# Changes to a minibinder against an actinomycete histidine phosphatase

The binder covered a surface where a helix lay beside a patch of hydrophobic strand residues, bordered by an exposed strand edge and an arginine-bearing turn. The target was a histidine phosphatase superfamily protein (Branch 1) from Actinomycetes, and the binder was a 64-residue minibinder built on β-strands. All structures and effects on binding came from computation, and none was measured.

Target sequence: MRPMARLSRWCFLLGRCTPAVILIRHADVAGGGADPALSAAGSARALELRHVFHDAGLDSIYITRWQRTQQTAAPLAADLGVTPVQIDSAVDVITAIRARPPSSAALVVGHTNTVPDIIAGLGGPTGVTIGATEFDRLFVLLRGRLIQLHYGP

Starting binder sequence: MLKLPFYKGDDKEPASVVLIREEGDFLDVIYSNKEKEVSKRFDYEKQKEATIKHGNIKITIQKN

In silico complex, binder last:
Amino acid sequence: MRPMARLSRWCFLLGRCTPAVILIRHADVAGGGADPALSAAGSARALELRHVFHDAGLDSIYITRWQRTQQTAAPLAADLGVTPVQIDSAVDVITAIRARPPSSAALVVGHTNTVPDIIAGLGGPTGVTIGATEFDRLFVLLRGRLIQLHYGP
Amino acid sequence: MLKLPFYKGDDKEPASVVLIREEGDFLDVIYSNKEKEVSKRFDYEKQKEATIKHGNIKITIQKN
């Protein structure tokens, strides 16, 4: 028999824990055009994303209509056997994540403006910014707590 | 609980690992590499932010 670690009184009284949400901006792009593909550096970062989250228990991946988010998620999605879900607006991503079971874990691959909006909308801090040349920010959101890390080269 | 291995180049073994675990009113973040392990227990009810630093690694925890 494995004794269940007692969840906090707050979590128990609320009747559930919230989903784990991992958020990143798309990886490095080649530049040019309206919908640039990932650069060589971006493709390498997408492979590192796969390394980091291969065994993290992700059950869903959200992308946008732009190939830079799709290409960022592709190696990990293939490794997990997960079909990414295209949702273009922060509001609709927030709604989709809130509908998931509390035990779930989701990856959001978004943009410099949508990632902060999603963090705030899911109860995290409101002052997050991502710089125009930052592609290595890694955000983990758990019950309104935001853990900020860096990944890849 | 989330376990995040971080790699250097094409190495087969992680250079470092971050473990993130929520237990009740606490959030535990544990960073380890070949040289050491550092951990921080974040009290959700009492703290607004915390930082773990080791060499070039900076991990911040923040709540609304």

In the starting model, the binder's first strand lay against target Val52 and Phe53, while its sixth strand paired with the backbone of target Leu146 and Gln148. Between them, binder Val18, Ile20, Leu27, Ile59 and Ile61 covered the patch formed by target Val140, Ile147 and Leu149. Each mutant was made from, and compared with, the best design so far.

## The hydrophobic center and its rim

The first mutant, I20K with N64Q, was predicted to bind far worse. Binder Ile20, on the second strand, had rested on target Val140 and Ile147, and the binder's terminal Asn64 on target Gly124 and Pro125. The mutant could not be placed reliably. Burying a charge among nonpolar side chains was a plausible cause, although the changes were not separated.

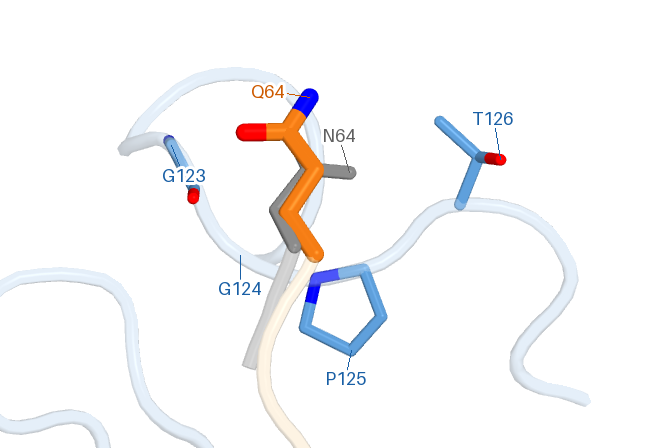
The N64Q change, with the old side chain in gray, the new one in orange, and target Gly123, Gly124, Pro125 and Thr126 in blue. Each close-up shows one of several predicted models, with close polar atoms joined by dashes; only those that persist from model to model count as bonds in the text.

Y7F with E22R was computed to be highly unfavorable. Binder Tyr7, in a loop, had touched target His51 and hydrogen-bonded through its backbone to target Glu48, while binder Glu22 had lain against target Arg143. No dependable complex emerged. An arginine facing other arginines may have been repelled, but the missing tyrosine hydroxyl could also have mattered.

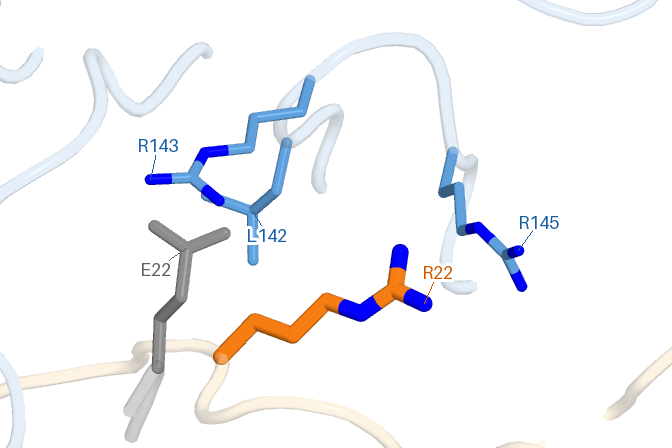
The E22R change beside target Leu142, Arg143 and Arg145.

Pairing I20K with N64S was also predicted to impair binding severely. The binder's position was again uncertain, so no new contacts could be read. Similar results with different polar residues at the terminus pointed toward the shared lysine, which replaced the isoleucine covering target Val140 and Ile147.

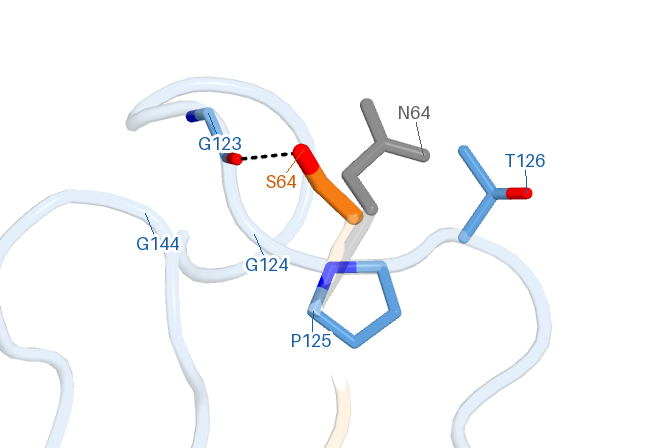
The N64S change near target Gly124, Pro125 and Gly144.

The mutant carrying E23G and I59Q was expected to be a much weaker binder. Binder Glu23 had made no lasting target contact, whereas binder Ile59, on the sixth strand, had sat against target Leu149. The model gave no trustworthy arrangement. Glutamine may have suited that nonpolar neighbor poorly, and glycine may have loosened the second strand. The starting design remained the best so far.

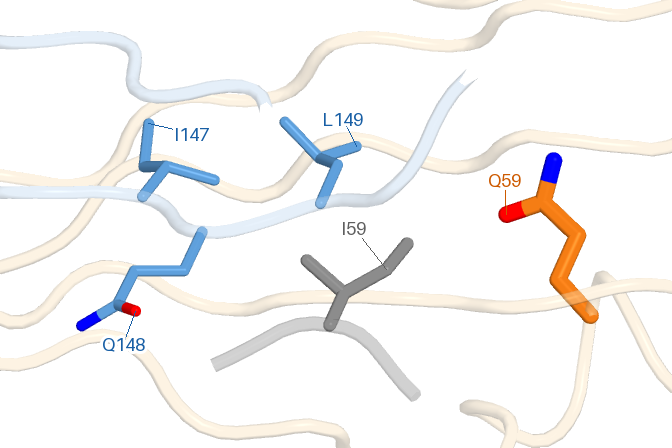
The I59Q change, overlaid on the earlier design's pose, with target Ile147, Gln148 and Leu149.

## The helix face and the paired strand edge

P5K with T51I was predicted to improve binding, and both changes were carried forward. Binder Pro5 had simply leaned on target Val52. Lys5 formed a backbone hydrogen bond with that residue and a salt bridge with target Asp55, although binder Tyr7 lost its bond to target Glu48. Unlike proline, lysine offers a backbone NH and a positive charge, so it seemed the likelier contributor. Binder position 51, on the fifth strand, had no steady target contact before or after, but an effect on the fold remained possible.

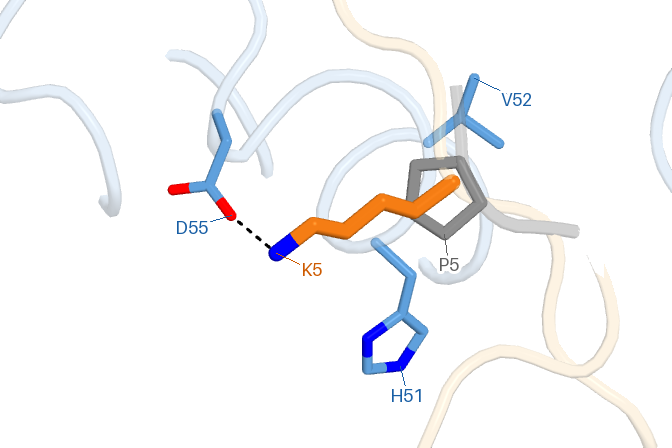
The P5K change beside target His51, Val52 and Asp55.

T60Y was predicted to diminish binding and was dropped. Binder Tyr60 kept the threonine's backbone bond to target Gln148 and added packing against it, and binder Gln62 gained a hydrogen bond to the same residue. These added contacts did not explain the loss.

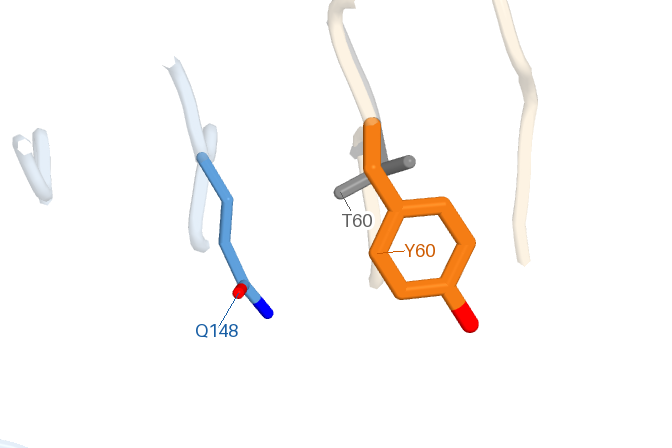
The T60Y change next to target Gln148.

With E23D, predicted binding was essentially unchanged, and the change was not kept. Neither acid at this second-strand position held a steady contact with the target. The neighboring binder Glu22 came to rest against target Arg143, without evident benefit.

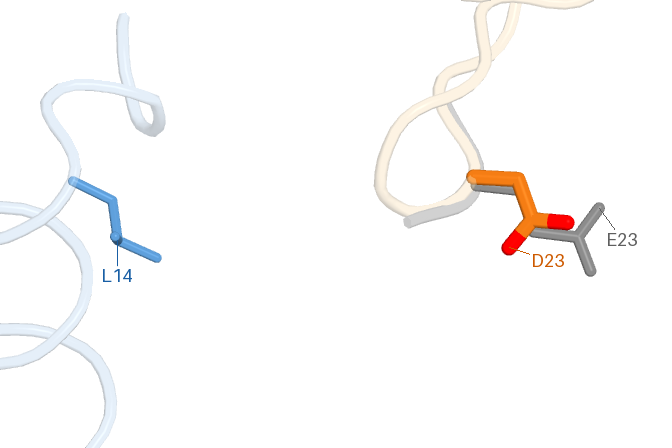
The E23D change, shown with target Leu14.

Together, L4F and K63L were computed to be unfavorable. Binder Leu4 had contacted target Phe53 and Leu138, and the larger Phe4 also reached target Ile22, Ala56 and Val140. Near the binder's terminus, Leu63 stayed against target Arg145 and removed a nearby like charge. Other packing appeared as well, but binder Leu27 lost touch with target Ile147. The ring may have disturbed the central fit, though neither change could be blamed alone.

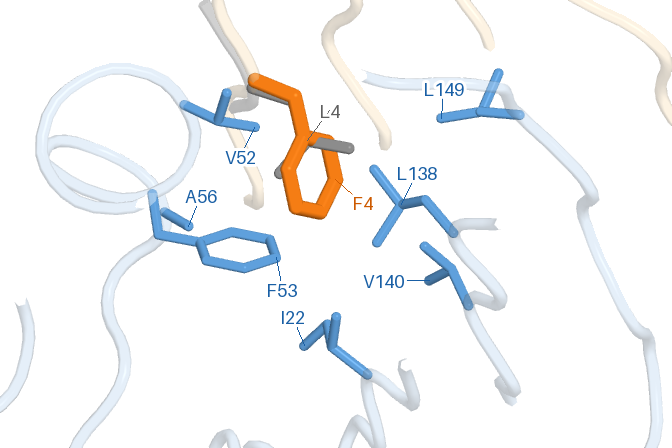
The L4F change among target Ile22, Phe53, Ala56, Leu138 and Val140.

A large drop in binding was predicted for I61F with N64T. Binder Ile61 had packed against target Ile147, but Phe61 lay on target Arg145 instead. Binder Thr64 kept the terminal packing and added a hydrogen bond to the backbone of target Gly123. Although binder Ile59 picked up target Ile147, binder Val18, Leu27 and Phe42 lost their respective contacts with target Leu149, Ile147 and Arg145. This suggested that the bulkier ring had pushed the surfaces out of alignment.

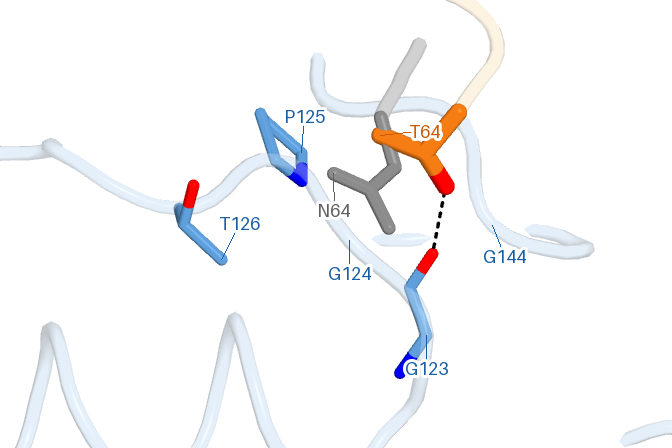
The N64T change near target Gly123, Gly124 and Pro125.

K5W was predicted to bind far worse. Binder Trp5 preserved the backbone bond to target Val52 and lay against target His54 and Asp55, but could not form the lysine's salt bridge. Because this change was made alone, it suggested that a flexible, positive side chain suited this acidic spot much better than a large aromatic one.

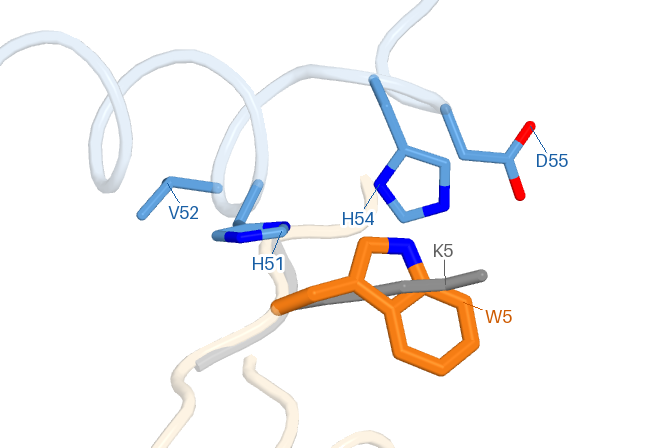
The K5W change beside target His51, Val52, His54 and Asp55.

Combining L4M and F6V was expected to give a much weaker binder. On the first strand, binder Leu4 had fitted against target Phe53 and Leu138, and binder Phe6 against target Val52 and Tyr151. The mutant had no well-defined placement. Valine was probably too short to fill the ring's space, and methionine's flexibility may have added to the cost.

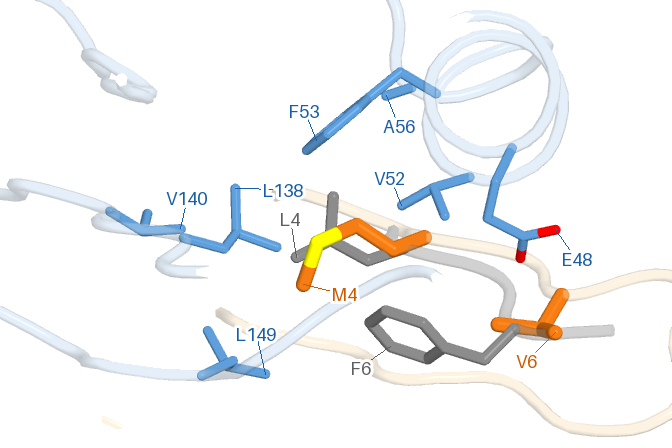
The L4M and F6V changes near target Val52, Phe53, Leu138 and Leu149.

## The arginine turn and the flanking contacts

F42N with T60W was computed to be strongly unfavorable. On the binder's fourth strand, Asn42 replaced the phenylalanine's packing on target Arg145 with a hydrogen bond, and binder Glu22 gained contact with target Arg143. Binder Trp60, like the earlier tyrosine, kept the backbone bond to target Gln148 and rested on that residue. Either the ring removed or the ring added could have been responsible.

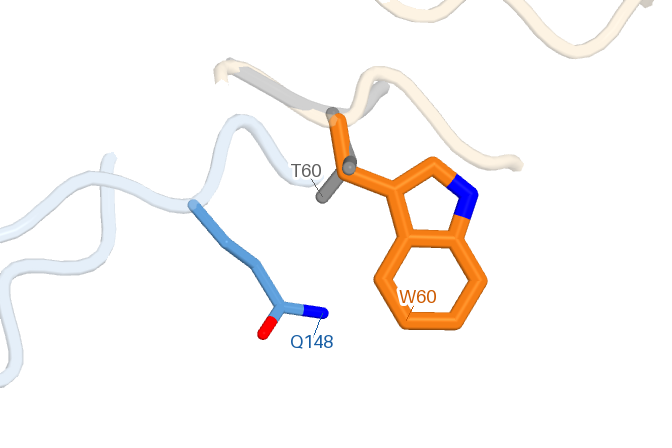
The T60W change next to target Gln148.

L2I was predicted to boost binding and joined the best design so far. At the start of the first strand, binder Leu2 had only grazed target Ala56 and Val140, whereas Ile2 settled against target Ala56 and Leu142. The side chains are the same size, so the gain probably came from shape, perhaps helped by isoleucine's preference for strands.

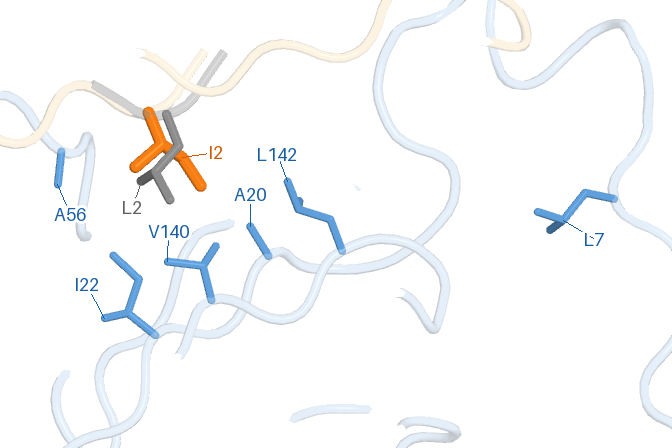
The L2I change among target Ala56, Val140 and Leu142.

The mutant with Y44S and T60I was expected to be a stronger binder, and both changes were kept. Binder Tyr44, in a loop, had lain over target Arg143 and Arg145, with a backbone bond to the latter. The smaller Ser44 hydrogen-bonded to target Arg145, while binder Glu22 gained salt bridges to those arginines and packing on target Leu142. Removing the ring may have let the charges meet.

Binder Lys63 also no longer crowded the positive charge of target Arg145, although binder Val29 and Asn64 lost packing on target Ile147 and Gly124, respectively. Binder Ile60 kept the backbone bond to target Gln148. Like threonine, and unlike the aromatics tried there, it is β-branched, which may have suited the paired strand. The share of each change was unresolved.

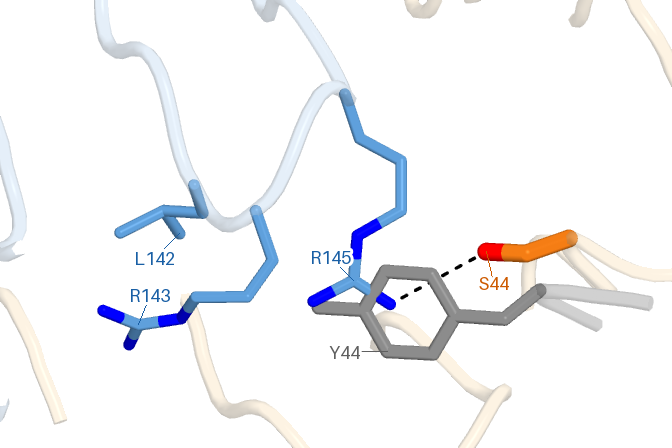
The Y44S change beside target Leu142, Arg143 and Arg145.

Y7H was predicted to diminish binding sharply. Binder Tyr7 had rested on target His51, and with histidine in its place the complex could not be modelled with confidence. Both replacements tried here appeared in poorly faring mutants, hinting that the whole phenol group mattered, though the contacts did not show why.

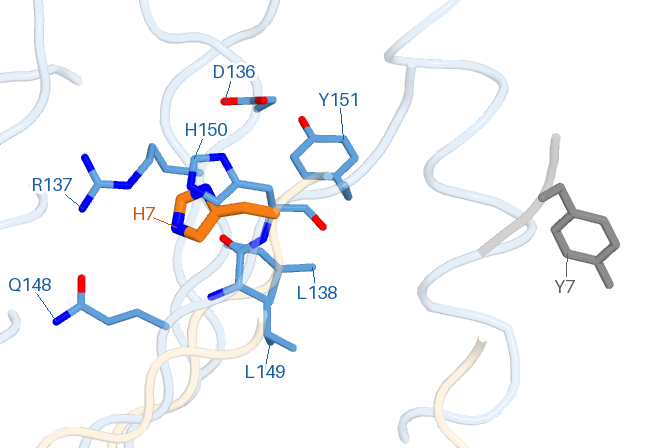
The Y7H change, overlaid on the earlier design's pose, with target Leu138, Leu149, His150 and Tyr151.

D25E was computed to be about neutral and was not adopted. Binder Asp25, in a loop, had only brushed target Arg145, and Glu25 made similarly faint contact with target Trp10 and Arg145. Keeping the same charge at the periphery probably altered little.

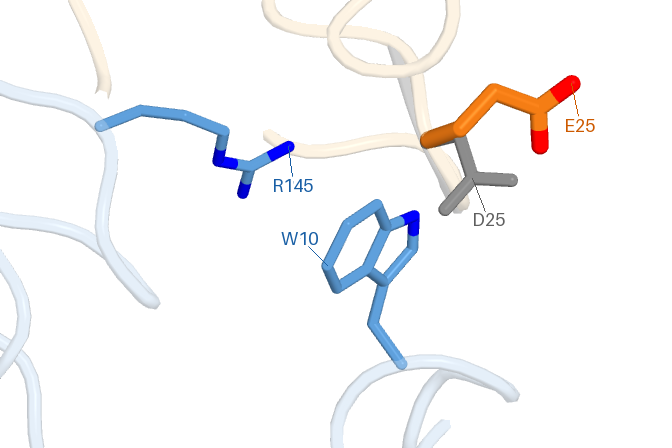
The D25E change, shown with target Trp10 and Arg145.

## The whole interface

The best design overall carried L2I, P5K, Y44S, T51I and T60I. It was predicted to bind far better than the starting design, and its interface was modelled with confidence.

Final binder sequence: MIKLKFYKGDDKEPASVVLIREEGDFLDVIYSNKEKEVSKRFDSEKQKEAIIKHGNIKIIIQKN

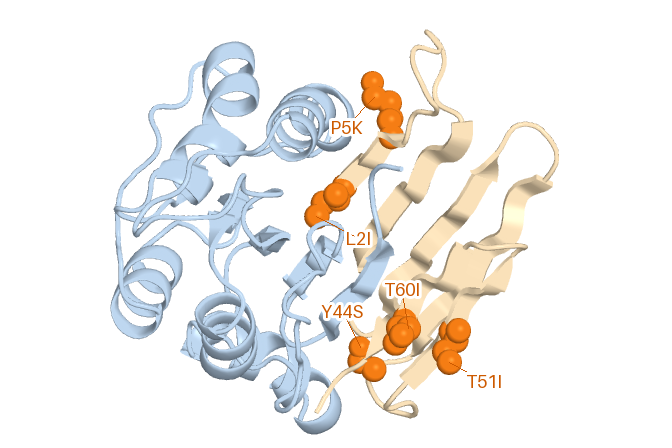
The final complex, with the target in pale blue, the binder in pale orange, and side chains that differ from the start as orange spheres.

The predictions favored an aliphatic center, with binder Val18, Ile20, Leu27, Ile59 and Ile61 covering target Val140, Ile147 and Leu149. Beside it, binder positions 60 and 62 paired with the target's strand edge, with a β-branched residue preferred at 60. On the helix side, the favored binder had hydrophobic Ile2, Leu4 and Phe6, a lysine at 5 facing target Asp55, and a tyrosine at 7 against target His51. At the arginine turn, it offered the negative charge of Glu22, the ring of Phe42 and the small, polar Ser44.

The predictions argued against tryptophan at binder position 5, histidine at 7 and aromatics at 60. Less certainly, because the changes came in pairs, they also disfavored charged or polar residues in the center, a positive charge at 22, larger rings in place of Leu4 or Ile61, and removal of the rings at 6 and 42.